Designing a minibinder for a Lachnospiraceae aminotransferase

How does a small protein grip a surface where acidic, basic and nonpolar side chains lie close together? Burying a charge costs hydration, so charged groups need partners, while nonpolar patches need a matching shape. This is the problem posed by a site of helices, strands and loops on the target, a DegT/DnrJ/EryC1/StrS aminotransferase family protein from Lachnospiraceae.

Target sequence: MTAKMDRTFFEMGSEYDWDSNKPYILESANHVLYDIPDDRIKYLRSGRDAIRYVARLHKDSYATVLMPALSCACMSAPFEDEGYNVVFYRLNPDLSIDLDDVRMKIKKNSIFLYMNYFGQPSFCSDDLKDTINCVNNILTIEDITHDFLSRTADSLEAYYTVCSIRKWFAIPDGGVLLSKETIRDIPLVKDSYFADVRIDGLKHKSSYLHNRIRKEKEYYREAFRKANAYIDRTDNIASMDDKSEGLLQRMNLKKMYAQRCGNTEFLHNELKDIPCIHSMLNNSIRSTLYYPILTEVNQLTLQKKLSEKGLYLPVIWPLSENAKGICSVADYISTHMLAFPCDHRYAIDDIKYAIDIVRDRIGQ

Starting binder, 74 residues: MRRYEDKKGNIYVKKSEKTVLLVKAGEDPDDLPVERLTWEEFIRYMLKNGIDIDEPPAFKTPEFLEVYEKVKKE

Computed backbone of the complex, before any changes:
């Protein structure tokens, strides 16, 4: 079982490669997007664009947004840019919402943003509704980026749902905004630059994985860096690129989901025996964007050691300065978690090899 | 989602800008065979190929039907 520590080439995690789409293109599958009326969904460049859309629509009626302390700047920045006061609320150790903290902070005419981190339920729907309904005129947003493929339209209870779908497979760009009601139109730009730079990166990563040329790796890393820097600086809202929407129509999302579920279950069962590593997922396993772990050893040192073996585990998330110190749970996760790849690129044998890398590097 | 799939496997997605996104049938991810059509162009395609308006029932909104009847009279 542990005899294969010397693969001459191994790469797991980080951005997708274009060719990873090929086994999944031949048909589109029903998903959360198919049974939603046209006037209740927007196909956008990113999840950030979806958040900005809501912020811009409602800024004359709402001035405050409550969001969880465990968040990235990409979630709060669109609201700040549109002039909102961002208030962070705490999480419990099991990633559930600290409803007592929310009750102390929520005021009438607030936006309330929440998510199920890594697909783990963060709240009892009735308790959240009771908390929110005690305050007049609360507008809810659920971000489903961490459990997108496990969600169906009838599972979505928030007034708005947002998702960065480009995180789930090798799509050039992509975010969605869903609503319980008709979404009023606002001006959107068409932004082929972001999608084109990302397609270039996705294709060059496939070239690297096939040809193993170091300059190809340098190229695609720079392409993705440029795309991320570009979208971090924009204040417009862009529609999804036509190439991305066309690809989305062709993807077998159910097959992708099934592979990810199997990988997640395997990781959950195998990681429990590794000293100094703890699962962030408690008693329910769902398909998730990443499989999250907490490490007792130094987070960045372990991350570097794994990356030297081609295993790339990001941190989700480094907290912004405004979010630090508000929630000790969020602070701890930010400095101790690593996100294990579990997506459809990988077979069980790939994951076995990755786990052996972790065992070896932890022992050092 | 307002889409129609023809006998060749091409997918047509109705858009709010009075356009249709055509996703051509194929297996080649490198080419992402997409094209934008006006509603008029798609309706001419329907009429040329004998596609009844009831075959893509999700397209039957009042605004689309107005354009459909205009093109049909040509």
């Amino acid at each position: 079982m542990t005899a294969k520590m010397d693969r001459t080439f191994f790469e797991m995690g980080s951005e997708y490669d274009w060719d990873s789409n090929k086994p999944y293109i031949l048909e589109s599958a029903n998903h959360v997007l198919y049974d939603i009326p046209d006037d209740r969904i927007k196909y956008l460049r990113s999840g950030r664009d979806a958040i900005r859309y809501v912020a811009r629509l409602h800024k004359d009626s709402y001035a405050t947004v409550l969001m969880p302390a465990l968040s990235c700047a990409c979630m709060s920045a669109p609201f700040e840019d549109e002039g909102y006061n961002v208030v962070f609320y705490r999480l419990n150790p099991d990633l559930s919402i600290d409803l007592d903290d929310v009750r102390m902070k929520i005021k009438k005419n607030s936006i309330f943003l929440y998510m199920n981190y890594f697909g783990q339920p963060s709240f009892c729907s009735d308790d959240l509704k009771d908390t929110i309904n005690c305050v007049n005129n609360i507008l809810t947003i659920e971000d489903i980026t961490h459990d997108f493929l496990s969600r169906t339209a009838d599972s979505l209870e928030a007034y708005y749902t947002v998702c960065s779908i480009r995180k789930w497979f090798a799509i050039p760009d992509g975010g969605v905004l869903l609503s319980k009601e008709t979404i009023r139109d606002i001006p959107l730009v068409k932004d082929s630059y972001f999608a084109d730079v990302r397609i270039d990166g996705l294709k060059h990563k496939s070239s690297y994985l096939h040809n193993r040329i170091r300059k190809e790796k340098e190229y695609y890393r720079e392409a993705f860096r440029k795309a991320n820097a570009y979208i971090d600086r924009t204040d417009n809202i862009a529609s999804m690129d036509d190439k991305s929407e066309g690809l989305l129509q062709r993807m077998n999302l159910k097959k992708m989901y099934a592979q990810r579920c199997g990988n997640t279950e395997f990781l959950h069962n195998e990681l429990k025996d590794i000293p100094c590593i703890h699962s962030m997922l408690n008693n329910s396993i769902r398909s998730t964007l990443y499989y999250p772990i907490l490490t007792e050893v130094n987070q960045l040192t372990l991350q570097k050691k794994l990356s030297e073996k081609g295993l790339y585990l990001p941190v989700i998330w480094p907290l912004s300065e405004n979010a630090k110190g508000i929630c000790s749970v969020a602070d701890y996760i930010s400095t101790h978690m690593l996100a294990f790849p579990c997506d459809h690129r990988y077979a069980i044998d790939d994951i076995k090899y990755a786990i052996d890398i972790v065992r070896d590097r932890i022992g050092q | 989602m307002r889409r129609y799939e023809d006998k060749k496997g091409n997918i047509y997605v109705k858009k709010s800008e009075k356009t249709v996104l055509l996703v051509k049938a194929g297996e080649d991810p490198d080419d992402l065979p997409v094209e934008r059509l006006t509603w008029e162009e798609f309706i001419r395609y329907m009429l040329k190929n004998g596609i009844d308006i009831d075959e893509p029932p999700a397209f039957k909104t009042p605004e689309f039907l107005e354009v459909y009847e205009k093109v049909k009279k040509e």

All structures and binding effects here come from computation, not experiment. Every mutation is in the binder, and each mutant is compared with the parent sequence, the best design up to that point.

1. Q: Claim: mutating isoleucine 43 to valine and proline 56 to methionine makes a better binder than the starting sequence. Agree or disagree? A: Agree, it is predicted to bind better. Position 43 lies in the binder's first helix and position 56 in a loop. Neither holds a steady contact with the target before or after, so contacts do not explain the gain. This mutant becomes the parent sequence.

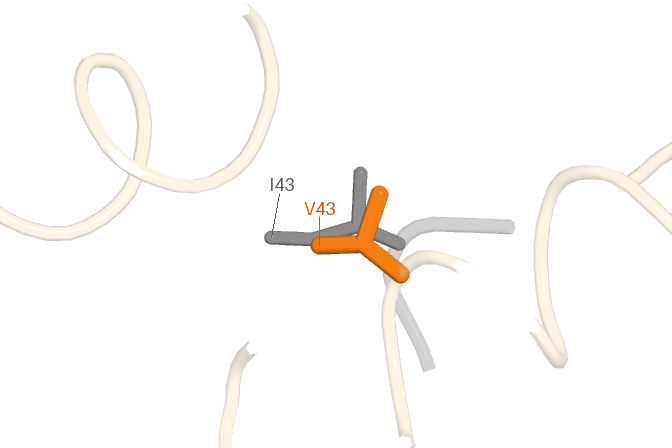
Isoleucine 43 to valine, with the old side chain gray and the new one orange; target residues, blue in these close-ups, are too distant to appear here. Throughout, dashed lines are the polar contacts of just the one model drawn; the discussion ignores those that don't recur across predictions.

2. Q: Does the mutant with arginine 2 to phenylalanine and alanine 25 to glycine retain less affinity than the parent sequence? A: No, its predicted affinity is about the same. Both positions are in loops. Arg2 rests against the target's Asp38 and forms a salt bridge with it, whereas uncharged Phe2 only grazes it. Gly25 loses alanine's faint touch on the target's Arg250. The salt bridge seems dispensable here, unless the two mutations offset each other. The parent sequence stays.

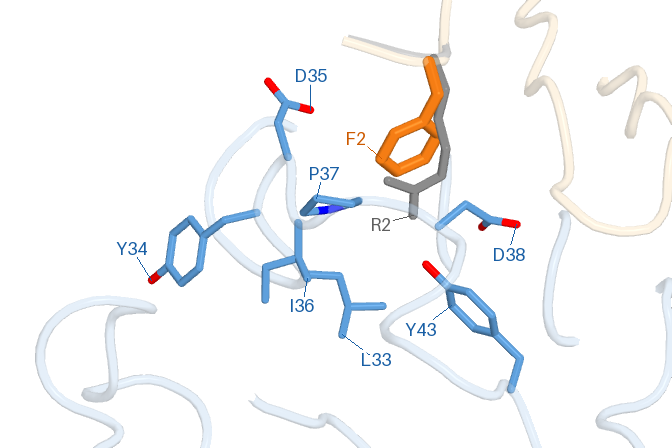
Arginine 2 to phenylalanine, beside target residues Leu33 through Asp38 and Tyr43.

3. Q: How is binding affected by glutamate 5 to serine with arginine 36 to tyrosine? A: Very negatively, the prediction says, and no reliable bound structure emerges. Glu5, in the first strand, only brushes the target's Ser28. Arg36, in the fourth, forms salt bridges with the target's Asp242 and Glu245, despite the like charge of target Lys190 nearby. Neutral tyrosine cannot replace those bridges, making it the likelier cause. Neither mutation is kept.

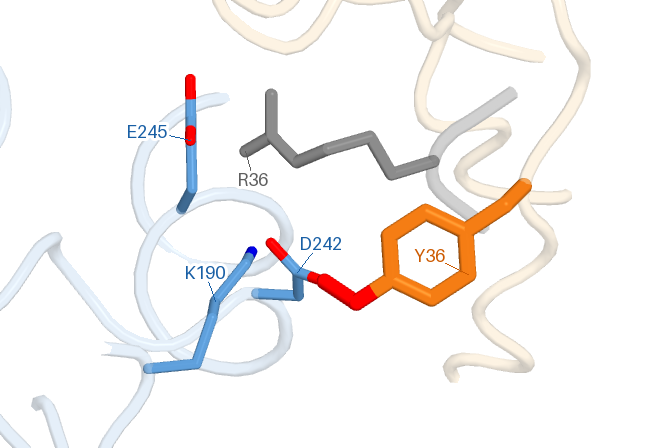
Arginine 36 to tyrosine, with the target's Lys190, Asp242 and Glu245.

4. Q: Imagine a binder that differs from the parent sequence only by aspartate 30 to serine, proline 33 to glutamine and lysine 70 to arginine. How would its affinity compare? A: It is predicted to be higher. Loop residue Asp30 hydrogen-bonds to the target's Trp18 and pairs with its Lys22, but sits near its acidic Asp19. Ser30 only lightly touches Trp18 and Lys22, and shedding the repulsion may outweigh the lost bonds. The binder's Val34 also gains contact with target Gly246. Positions 33 and 70 make no lasting target contact either way, though they could contribute indirectly. All three mutations enter the parent sequence.

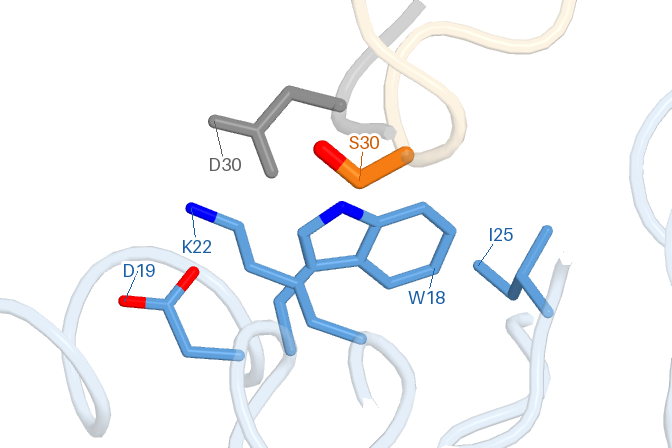
Aspartate 30 to serine, near the target's Trp18, Asp19, Lys22 and Ile25.

5. Q: Briefly, what do valine 13 to leucine, lysine 15 to tyrosine, proline 29 to glutamate and leucine 32 to isoleucine do to binding? A: They impair it in the model. In the second strand, Lys15 bridges the target's Asp38 and Glu245, while Tyr15 only hydrogen-bonds to and leans on Glu245. Glu29 loses proline's nonpolar contact with target Ile25. Leu13 and Ile32 preserve contact with target Gln249 and Leu247, respectively, so positions 15 and 29 look more responsible. The binder's Arg2 and Ser16 also lose contacts with target Asp38, although its Met1 gains one. The parent sequence stands.

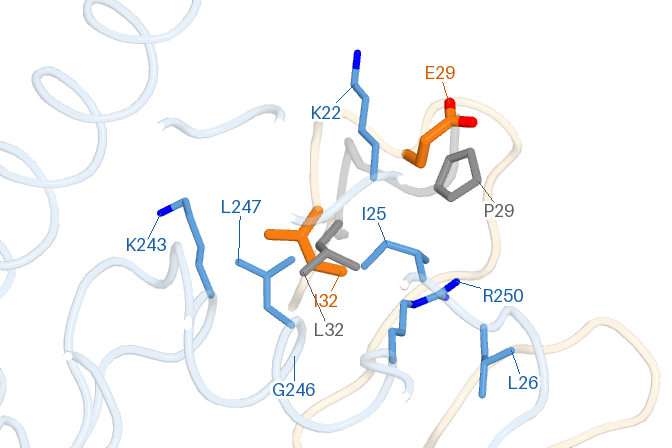
Leucine 32 to isoleucine and proline 29 to glutamate, with target residues including Ile25, Gly246 and Leu247.

6. Q: Identify the impact of asparagine 10 to glutamate, lysine 15 to glutamine and valine 23 to glutamate on binding strength. A: Predicted strength falls sharply, and the mutant cannot be placed with confidence. Asn10 merely skims the target's Arg250, but Lys15 supplies salt bridges that glutamine cannot. Val23, in the third strand, nestles against the target's Gly246, Gln249 and Arg250, where a carboxylate may be costly to bury even beside an arginine. The mutant is dropped.

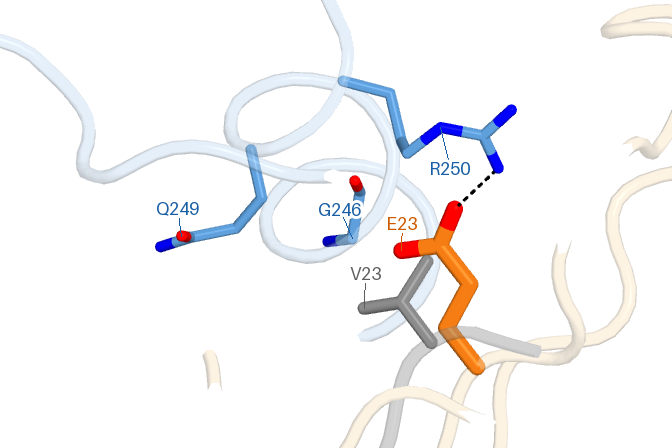
Valine 23 to glutamate, facing the target's Gly246, Gln249 and Arg250.

7. Q: Claim: arginine 3 to valine with glutamate 5 to lysine gives a better binder than the parent sequence. Agree or disagree? A: Disagree; it is predicted to bind far worse. From the first strand, Arg3 hydrogen-bonds to the target's Ser28 and Gln249, including the Gln249 backbone. Short, nonpolar Val3 scarcely reaches Gln249. Lys5 trades glutamate's bond to Ser28 for one to the backbone of target Glu27, and the binder's Lys15 and Ser16 lose their bonds to target Asp38. Arginine's reach and hydrogen-bond donors are probably missed. The parent sequence is unchanged.

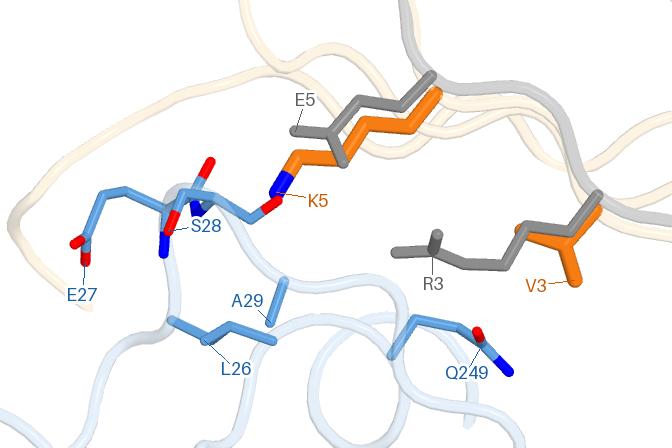
Arginine 3 to valine and glutamate 5 to lysine, with target residues Leu26 through Ala29 and Gln249.

8. Q: Does the mutant with arginine 3 to histidine, serine 16 to lysine and lysine 24 to arginine retain less affinity? A: Yes, it is expected to retain less. His3 lies against the target's Asn30 instead of bonding to its Ser28 and Gln249. In a loop, Lys16 gives up serine's hydrogen bonds to target Asp38 and pairs with target Asp185, close to the like charge of target Lys42. Arg24 loses the backbone bond that Lys24 makes to target Arg250. With bonds broken at all three positions, no single cause can be assigned. None of these mutations is retained.

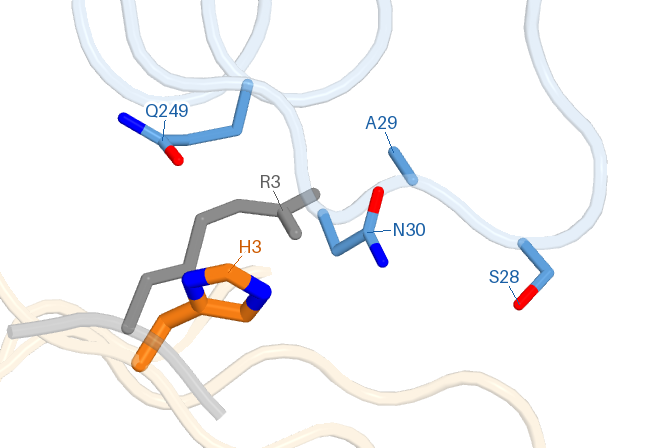
Arginine 3 to histidine, beside the target's Ser28, Ala29, Asn30 and Gln249.

9. Q: How is binding affected by valine 13 to lysine, serine 16 to valine, lysine 24 to threonine and arginine 36 to histidine? A: Predicted binding suffers badly, with no trustworthy complex to inspect. Lys13 puts a charge where valine meets the target's Gln249, and Val16 lacks a hydroxyl for target Asp38. Lys24 bonds through its backbone, so threonine's effect is harder to judge. His36, shorter than arginine and mostly neutral, is unlikely to bridge target Asp242 and Glu245. The parent sequence remains.

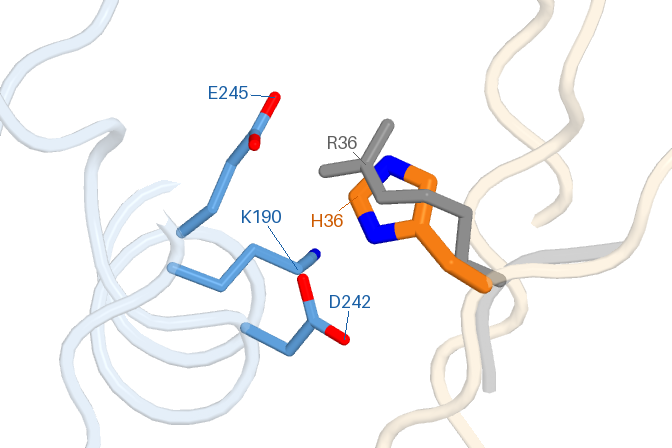
Arginine 36 to histidine, with the target's Lys190, Asp242 and Glu245.

10. Q: Imagine a binder that differs only by lysine 14 to glutamate, lysine 15 to glycine and arginine 36 to lysine. How would its affinity compare? A: Computed affinity is much lower, and the binding arrangement is uncertain. Glu14 brings negative charge to a position that grazes the target's Asp38. Gly15 removes lysine's salt bridges and may loosen the strand. Lys36 keeps the charge but lacks arginine's broad guanidinium group; whether it would suffice alone is untested. The mutant is set aside.

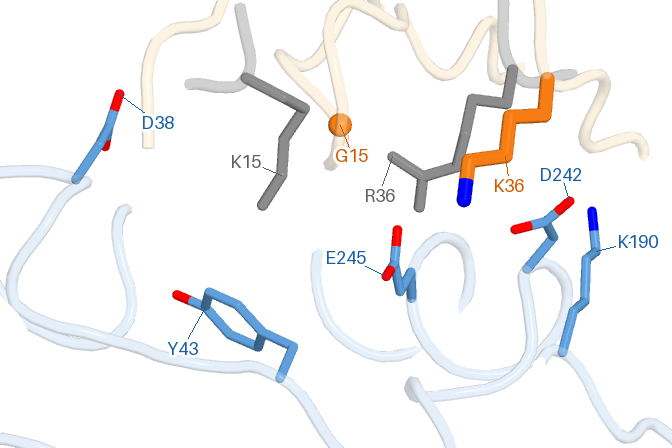
Arginine 36 to lysine and lysine 15 to glycine, with target residues including Asp38, Asp242 and Glu245.

11. Q: Briefly, what do glutamine 33 to glutamate, valine 43 to isoleucine and arginine 70 to lysine do to binding? A: They are predicted to impair it. The last two restore the starting residues in the binder's helices. None of these positions steadily touches the target before or after, yet the binder's Ile11 loses contact with target Gln249, and its Lys15 and Ser16 each lose a bond to target Asp38. The effect appears indirect, and the parent sequence is kept.

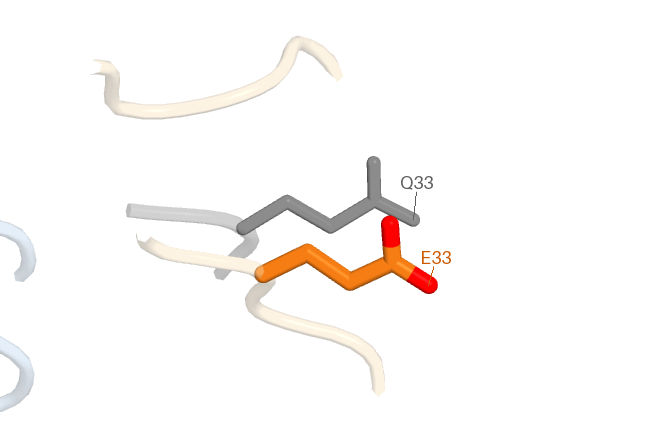
Glutamine 33 to glutamate, with no target residue near enough to draw.

12. Q: Identify the impact of arginine 2 to glycine and leucine 21 to proline on binding strength. A: Modelled strength drops steeply, leaving no credible docked structure. Glycine removes the side chain with which Arg2 engages the target's Asp38, Tyr43 and Ile36 backbone. Leu21 sits against target Asp242 and Glu245 from the third strand, which proline, lacking a backbone NH, may disrupt. Since the Phe2 mutant is tolerated, Pro21 is the stronger suspect. Neither mutation goes forward.

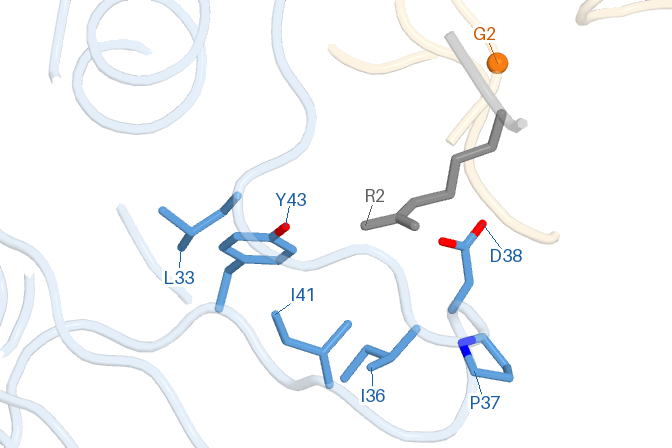
Arginine 2 to glycine, with target residues including Ile36, Asp38 and Tyr43.

13. Q: Claim: lysine 14 to arginine, glutamate 17 to aspartate, glycine 26 to threonine and lysine 73 to serine together improve on the parent sequence. Agree or disagree? A: Agree, predicted binding is better. Loop residue Glu17 lies near the target's Asp38, whereas shorter Asp17 stays clear, plausibly easing repulsion. Arg14, like lysine, only brushes Asp38, and positions 26 and 73 have no persistent target contact. The binder's Arg2 swaps its bond to target Tyr43 for one to the backbone of target Leu33, and its Glu5 releases target Ser28. No mutation is isolated, and all four join the parent sequence.

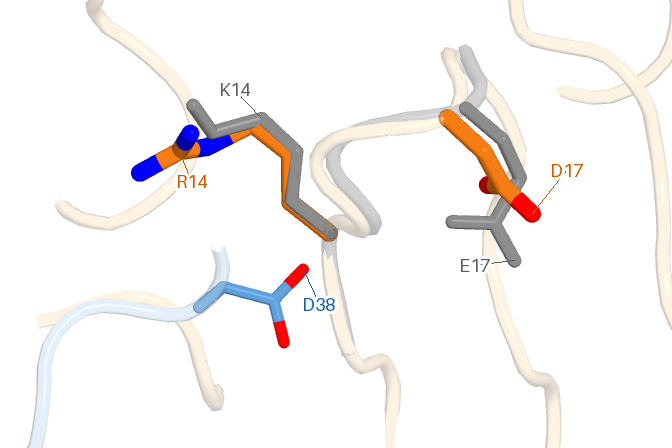
Glutamate 17 to aspartate and lysine 14 to arginine, near the target's Asp38.

14. Q: Does the mutant with arginine 2 to methionine, glycine 9 to aspartate, isoleucine 11 to tyrosine and serine 30 to proline retain less affinity? A: Yes, far less by prediction, and the binder shifts on the target. Met2 loses arginine's contacts around target Asp38. In the second strand, Asp9 loses glycine's backbone bond to target Arg250, and Tyr11 loses isoleucine's fit against target Gln249 and Arg250, perhaps because both replacements are too bulky. Pro30 meets target Trp18, Asn21 and Ile25 rather than Lys22. New contacts, including a salt bridge from the binder's Arg14 to target Glu245, apparently do not compensate. The parent sequence stays.

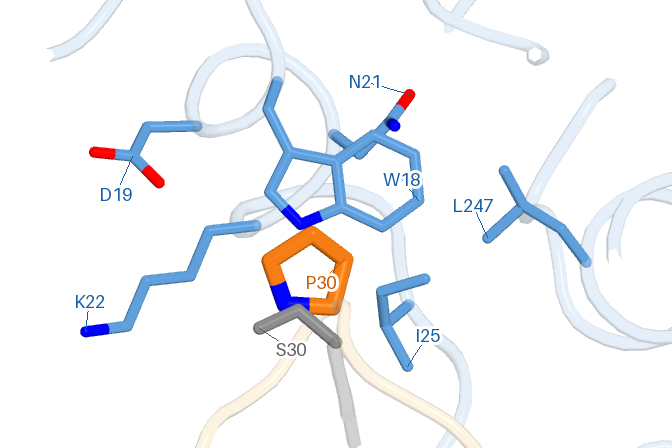
Serine 30 to proline, with target residues including Trp18, Asn21, Lys22 and Ile25.

The best design is mutant 13, which also carries the mutations of mutants 1 and 4. It is predicted to bind far better than the starting binder, with a confidently modelled interface.

Final sequence: MRRYEDKKGNIYVRKSDKTVLLVKATEDPSDLQVERLTWEEFVRYMLKNGIDIDEMPAFKTPEFLEVYERVKSE

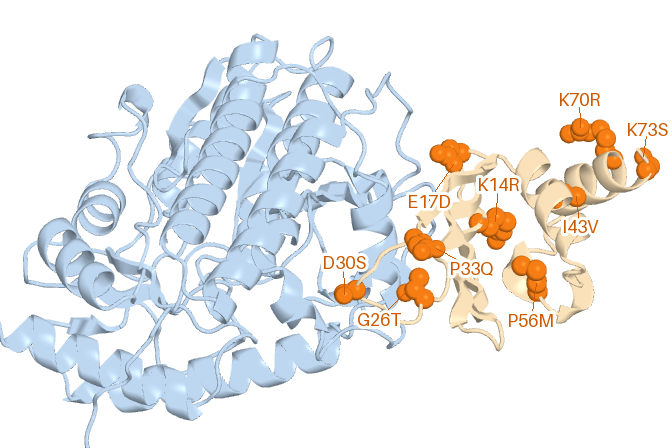
The whole final complex, with the target pale blue, the binder pale orange and the side chains that differ from the start as orange spheres.

What does this target want? Because mutations come in groups, each preference is an inference. The predictions favor long, positive binder side chains facing the target's acids: Arg36 for Asp242 and Glu245, and Lys15 for Asp38 and Glu245. They also favor hydrogen-bond donors, with the binder's Arg3 reaching target Ser28 and Gln249, and its Ser16 meeting target Asp38. The binder's Arg2 makes several contacts but seems more replaceable.

The favored binder lays aliphatic Ile11, Val13, Leu21, Val23, Leu32 and Val34 along the target helix from Asp242 to Arg250. Its Pro29 covers target Ile25, and the backbones of its Gly9, Val23 and Lys24 bond to target Arg250. Small, neutral serine appears to suit binder position 30. The predictions argue against crowding target Asp19 or Asp38 with acidic side chains, putting charges at binder positions 13 and 23, adding bulk at 9 and 11, or placing proline in a contacting strand.